User: The target is an RNA-binding protein from a Thermoplasmata archaeon: MATGPAHVLEQALHQRVSLVLKDGRTISGELLGMDEHLNLVLDHSEETTAERTRRLGRLIVRGSSITSLFAPGGMPAKAP
The starting nanobody, numbered sequentially, is: EVQLQASGGGLVQPGGSLRLSCAASGITVSDAQMSWYRQAPGKQREVVATILSSGSTKYQDSVEGRFTISRDMAKNTVYLQMNSLKPEDTAVYFCNALAMGGSVSDYWGQGTQVTVSS

Predicted starting complex, target first:
């Protein structure tokens, strides 16, 4: 792979990202921060399930909990 | 106790340059994600530049190529070099540290005013 997960996340900093967690939840939020262990801080986050969308605010997501990440390219992050 | 002391603001003509400094104590700048934010009158605070603990940097599109974030580990200080300043860059600039060891803590310095005006 030409690009690792840390590189993809660095490019998405301050932008809205979507994560699929190992428990199947989809979380979206503005990527506020990340560390070298891929622990992420999301802001204005929302959880989406088949039944509903829930606003979660600011949260930490541990890298070990993530199955998939979607990060849109190069656009500046916007508050919701 | 974590303290961030921002300085270096001032009045400058369009096209000019300024260098902001953020001296940190109680935290090592290389162990945190450090950012500069700005807030113009009547606008929401927005991120301008970020340097990750790894040293990787990211800039708001409107300042990329003109602004540079950097750190001096010996002085435990973060800088924002601002070149080719425009009236639109007029704002109060804030230094931010995001520490993610165990729990998330973010710390804010007091602002320093940058005014770009003829």
């Amino acid at each position: 792979m030409a690009t690792g997960p840390a590189h993809v996340l660095e490019q998405a900093l301050h932008q809205r990202v979507s994560l699929v967690l190992k428990d199947g939840r989809t979380i979206s939020g503005e990527l506020l921060g990340m560390d070298e262990h891929l622990n992420l801080v999301l802001d204005h986050s929302e959880e989406t399930t088949a039944e509903r969308t829930r606003r979660l605010g600011r949260l930490i997501v541990r890298g070990s909990s993530i199955t998939s990440l979607f990060a849109p390219g190069g656009m500046p992050a916007k508050a919701p | 106790e974590v303290q961030l002391q921002a300085s270096g603001g001032g009045l400058v003509q369009p096209g000019g340059s300024l260098r902001l400094s953020c001296a940190a104590s109680g935290i090592t700048v290389s162990d945190a994600q450090m950012s500069w934010y700005r807030q113009a009158p009547g606008k929401q605070r927005e991120v301008v530049a970020t340097i990750l603990s790894s040293g990787s940097t990211k800039y708001q599109d409107s300042v990329e190529g003109r602004f540079t974030i950097s750190r001096d580990m010996a002085k435990n200080t973060v800088y924002l070099q601002m070149n080719s300043l425009k009236p639109e860059d007029t704002a109060v600039y804030f230094c931010n540290a995001l520490a993610m060891g165990g729990s998330v803590s973010d710390y804010w310095g007091q602002g320093t005013q940058v005014t770009v005006s003829s």

Reply: All structures and outcomes here come from computational prediction, so real binding may differ.

User: Is the V104I variant worse at binding than the starting design?

Reply: No, they're predicted to be comparable. In CDR3, V104 rests against the target's V41 and I60. The larger isoleucine also reaches target R58 and L59, but without a clear benefit, so the start remains the incumbent.

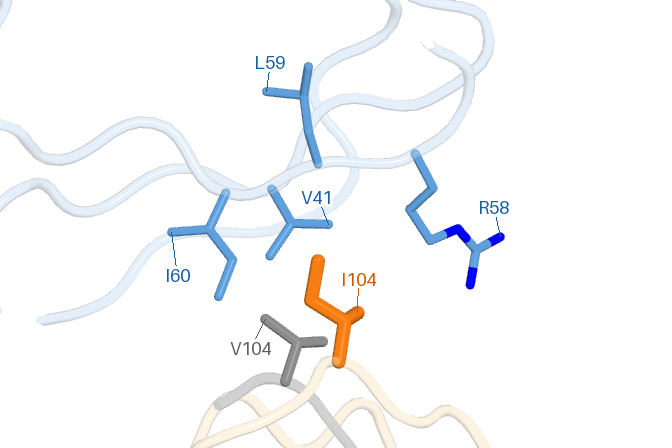
V104I beside target V41, R58, L59 and I60, with the old side chain gray, the new one orange and target residues blue. In every panel, a dashed line is a polar contact in that particular model; the discussion ignores those that don't recur across predictions.

User: How would K58D change the binder's engagement with the target?

Reply: It greatly weakens predicted engagement. The binder's K58, in CDR2, lies against target Q11 and L13, and with aspartate no reliable pose emerges. A short, negative side chain may be a poor substitute so near the target's E10.

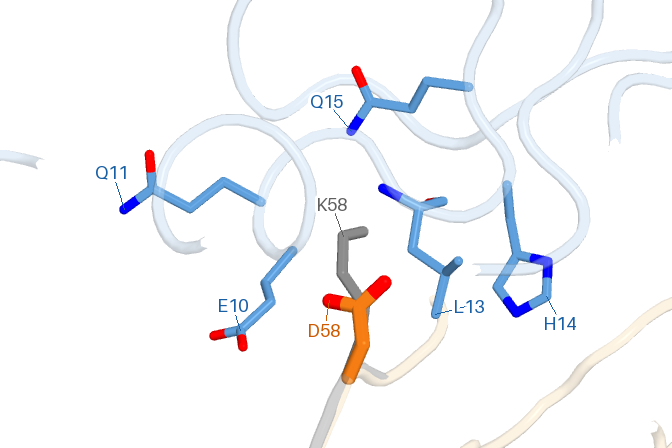
K58D overlaid on the incumbent's pose, near target E10, Q11 and L13.

User: Is this binder improved by K58S?

Reply: It appears not; predicted binding is far worse, again without a dependable pose. Serine is neutral, so repulsion alone can't explain both losses. Lysine's reach or positive charge probably matters.

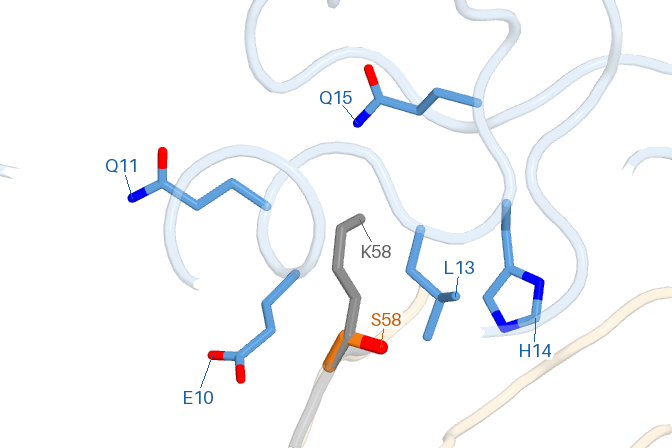
K58S overlaid on the incumbent's pose, near target E10, Q11 and L13.

User: Does L52W/S53N/S56G bind worse than the incumbent?

Reply: Yes, far worse in the prediction. In the incumbent's CDR2, L52 touches target E10 and M34, while S53 and S56 hydrogen-bond to target E36 and E10, respectively. Changing all three leaves the placement uncertain, and no single mutation can be blamed.

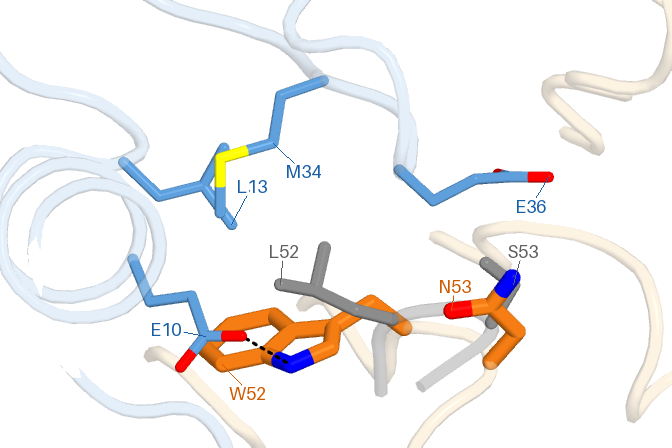
L52W and S53N with target E10, L13, M34 and E36.

User: What would T50A/L52I/S103A do to engagement?

Reply: It is expected to weaken it. The binder's T50, in CDR2, contacts target L13 and hydrogen-bonds to H14. Alanine loses that bond and only grazes L13, a plausible cause. I52 keeps leucine's partners, and CDR3 position 103 makes no lasting contact either way.

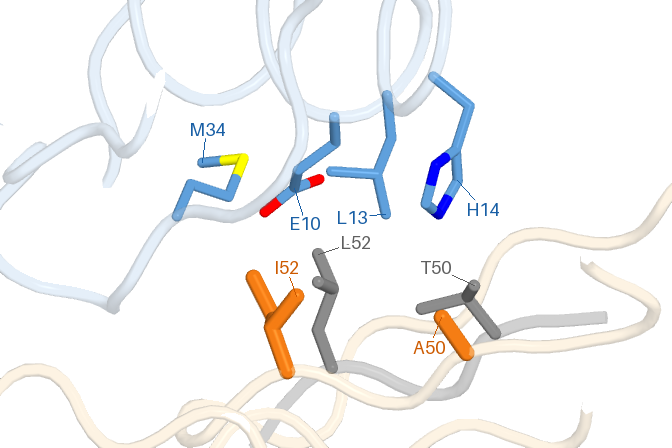
L52I and T50A with target E10, L13, H14 and M34.

User: Does G102K/V104I/D106E improve the binder?

Reply: It appears so; predicted binding improves, and this becomes the incumbent. In CDR3, K102 brushes target I60 and R62, where glycine made no lasting contact. I104 spreads over target V41, R58, L59 and I60, and E106 keeps aspartate's salt bridge to target R58. V104I alone made little difference, so the gain probably involves the other mutations, though their shares are unknown.

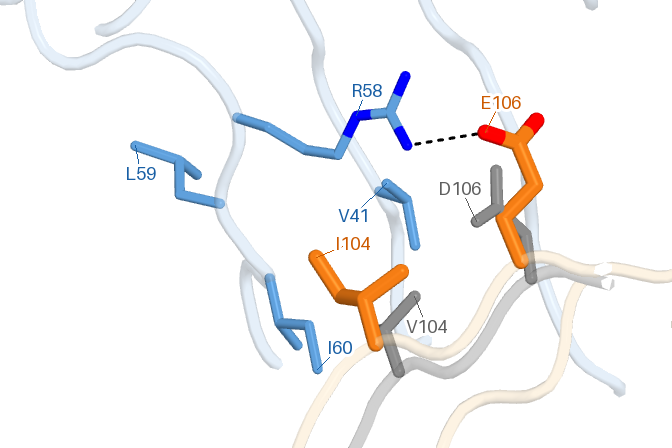
V104I and D106E with target V41, R58, L59 and I60.

User: Is L52N/S56Q/S103I worse than the incumbent?

Reply: Yes, it's predicted to be much worse, with no trustworthy pose. It replaces the leucine against target M34 with a polar residue, alters the hydrogen-bond partner of target E10 and adds bulk near target I60. Any of these could be responsible.

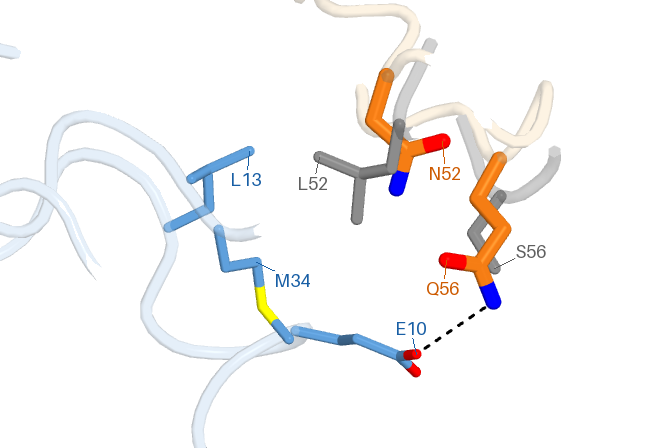
L52N and S56Q with target E10, L13 and M34.

User: How would S56N/G101T/E106D affect engagement?

Reply: It weakens modelled engagement. N56 still hydrogen-bonds to target E10, and D106 still pairs with target R58. However, the backbone bond from CDR3's G101 to target R62 disappears, and threonine only skims I60. Glycine's flexibility may permit that bond, though the mutation isn't tested alone.

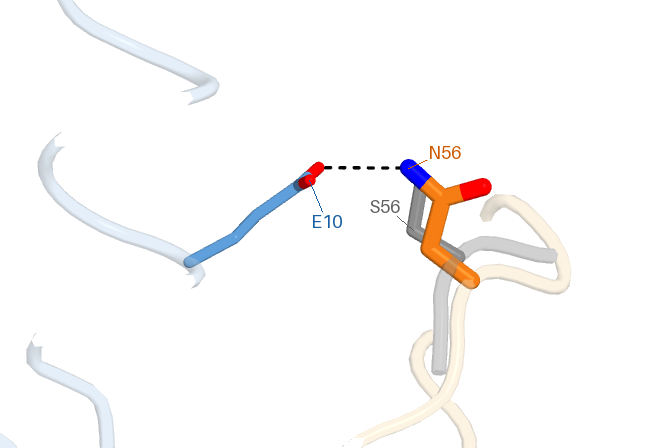
S56N beside target E10.

User: Is the binder improved by L52Y?

Reply: It appears not; computed binding worsens sharply, and no convincing pose remains. The space that leucine occupies between target E10 and M34 may not accommodate a large ring with a polar tip.

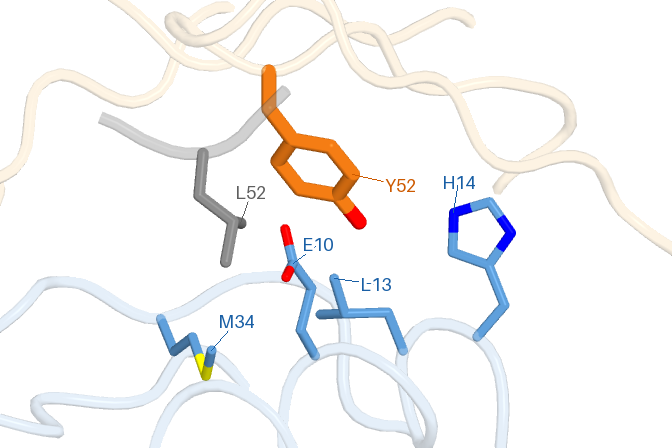
L52Y with target E10, L13, H14 and M34.

User: Is the K58Y variant a worse binder than the incumbent?

Reply: Yes, far worse by prediction, with no settled pose. The incumbent's K58 lies along target Q11 and L13 and hydrogen-bonds to L13's backbone. Tyrosine is large but rigid and uncharged, which suggests that size alone can't replace lysine.

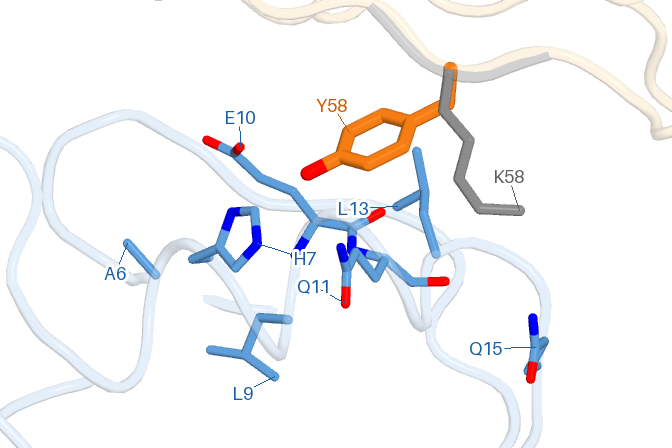
K58Y overlaid on the incumbent's pose, near target H7, E10, Q11 and L13.

User: How would K58D change engagement in the current incumbent?

Reply: It weakens predicted engagement. The binder adopts a different pose, in which D58 forms salt bridges with target R25 and R54 in place of lysine's contacts with Q11 and L13. These charge pairs apparently don't make up for leaving the original arrangement.

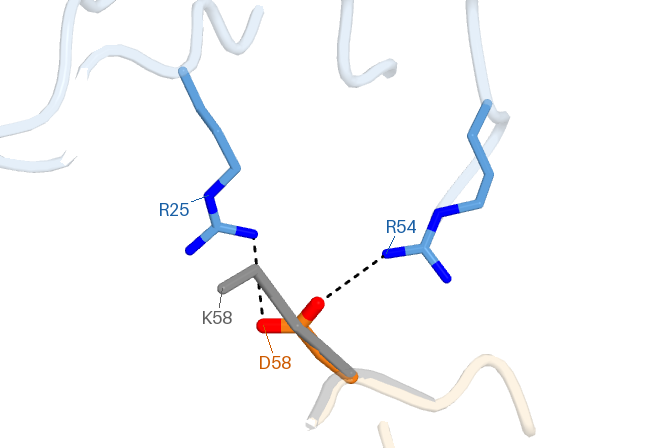
K58D with target R25 and R54, the earlier binder overlaid on the new pose.

User: Does L52Q/S56G/K102R make a better binder?

Reply: It appears not; predicted binding falls steeply, and the pose is unreliable. Position 52 becomes polar beside target M34, and glycine removes the hydroxyl that bonds to target E10. Arginine keeps the charge at 102 and seems the milder change, but the effects can't be separated.

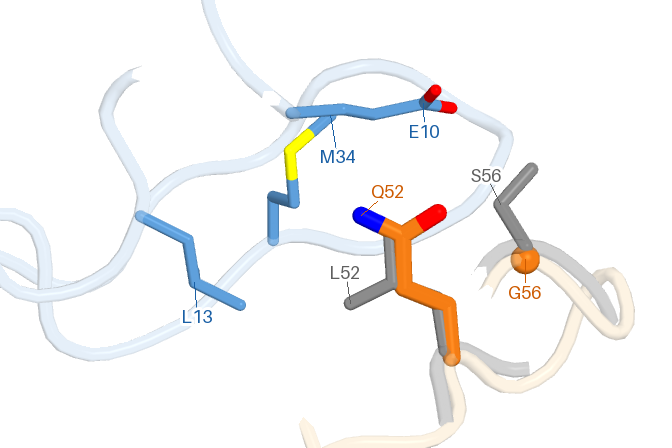
L52Q and S56G overlaid on the incumbent's pose, near target E10, L13 and M34.

User: Is D31Y worse than the incumbent?

Reply: No, they're expected to bind comparably. Neither residue at this CDR1 position makes lasting contact with the target, and the incumbent stays.

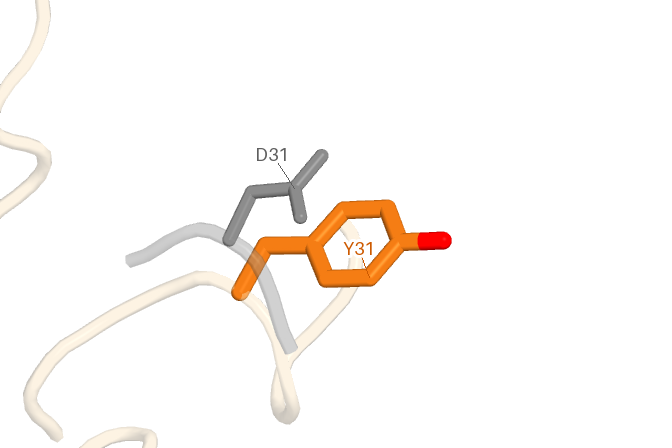
D31Y, with no target residue close enough to draw.

User: What would S54I/K58L/K102R do to engagement?

Reply: It greatly weakens modelled engagement, leaving no credible pose. The binder's S54, in CDR2, has no steady contact to lose, and its K102 only brushes the target. K58L is the likeliest cause, given the other substitutions there, since leucine can't supply lysine's charge or side-chain hydrogen bond.

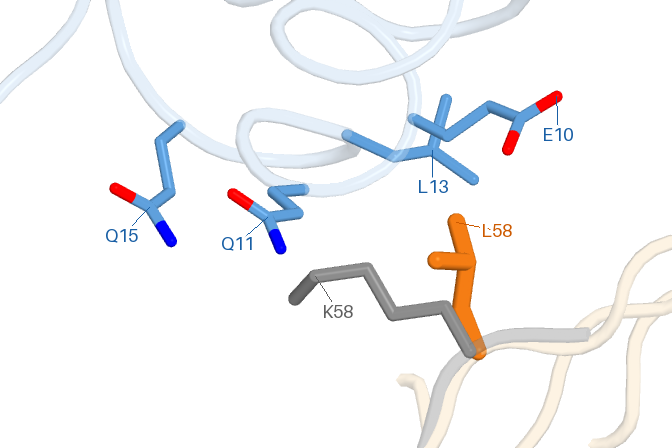
K58L overlaid on the incumbent's pose, near target E10, Q11 and L13.

User: Is this binder improved by S54Y?

Reply: It appears so; predicted binding strengthens, making this the incumbent. Where serine made no steady contact, tyrosine lies against target E10, D35 and E36 and hydrogen-bonds to E10. A long ring tipped with a hydrogen-bond donor seems well suited to this acidic patch.

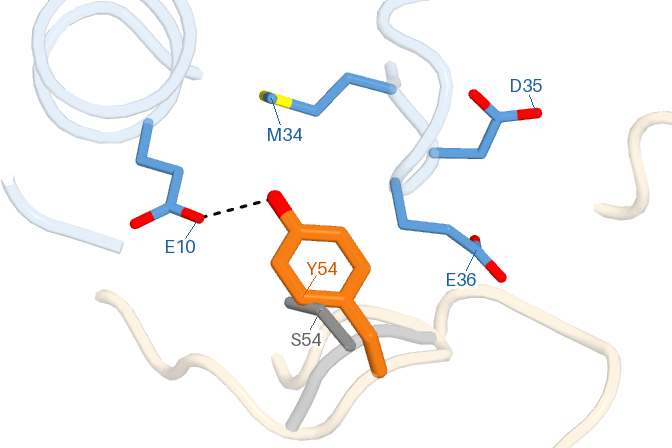
S54Y with target E10, M34, D35 and E36.

User: Is L52F/Y54Q/M100Y worse at binding than the incumbent?

Reply: Yes, it's predicted to be far worse. F52 adds contact with target L13. In CDR3, Y100 keeps methionine's contacts with target G33, M34, D35 and V41 and adds a bond to M34's backbone. But Q54, though still bonded to target E10, covers less of the acidic patch, and the hydrogen bonds from binder T50 and K58 to target H14 and L13 vanish. The new rings may displace CDR2, although no mutation is isolated.

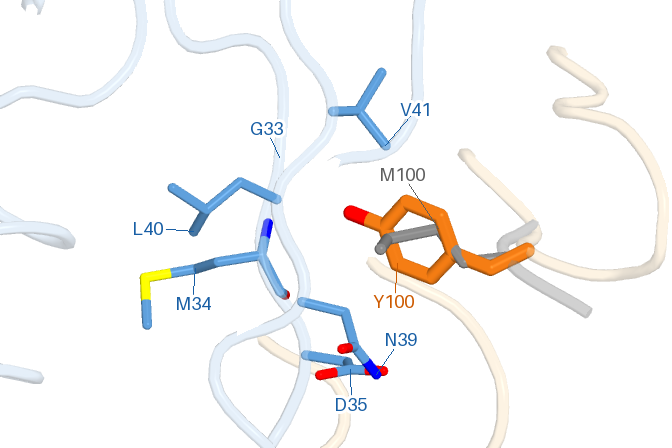
M100Y with target G33, M34, D35, N39, L40 and V41.

User: How would Q33F change engagement?

Reply: It strengthens predicted engagement and is carried forward. In CDR1, Q33 hydrogen-bonds to the backbone of target L32 and M34. Phenylalanine gives up those bonds to lie against target G33 and M34, perhaps because glycine leaves room for a flat ring. Meanwhile, binder L52 trades target E10 for L13, and binder M100 trades target M34 for I60.

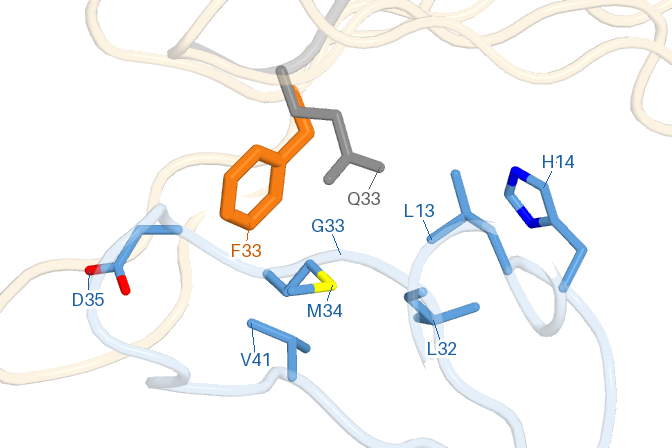
Q33F with target L13, L32, G33 and M34.

User: Which design is best overall?

Reply: The one carrying Q33F/S54Y/G102K/V104I/D106E, which has a confidently modelled interface and is predicted to bind far better than the start: EVQLQASGGGLVQPGGSLRLSCAASGITVSDAFMSWYRQAPGKQREVVATILSYGSTKYQDSVEGRFTISRDMAKNTVYLQMNSLKPEDTAVYFCNALAMGKSISEYWGQGTQVTVSS

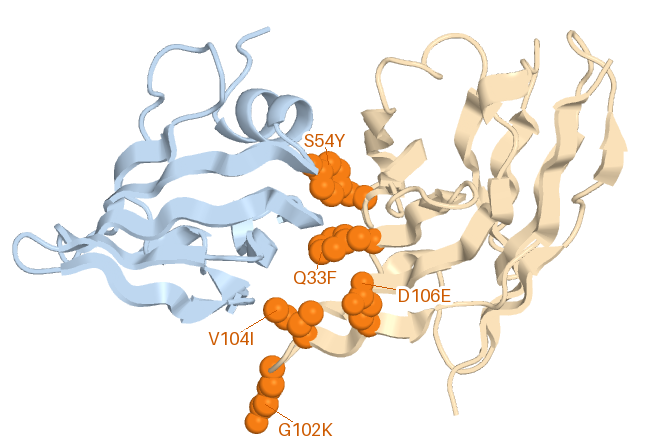
The final complex, with the target pale blue, the binder pale orange and side chains that differ from the start as orange spheres.

User: What does this target want from a binder?

Reply: In CDR2, the predictions favor lysine at 58 against target Q11 and L13, and tyrosine at 54 on the acidic patch of E10, D35 and E36. They also favor keeping leucine at 52, with the hydroxyls of T50 and S56 bonding to target H14 and E10, though the evidence for those two comes from combined mutations. In CDR1, they favor phenylalanine at 33 over target G33 and M34.

In the favored CDR3, hydrophobic L98, M100 and I104 gather around target V41, G101 bonds to target R62, and an acidic residue at 106 pairs with target R58. K102 belongs to the improved combination, but its own role is uncertain.

The predictions argue against replacing the binder's K58 or putting tyrosine at 52, and less directly against other bulky or polar residues at 52. Extra contacts are not enough in themselves, especially when existing hydrogen bonds in CDR2 are lost.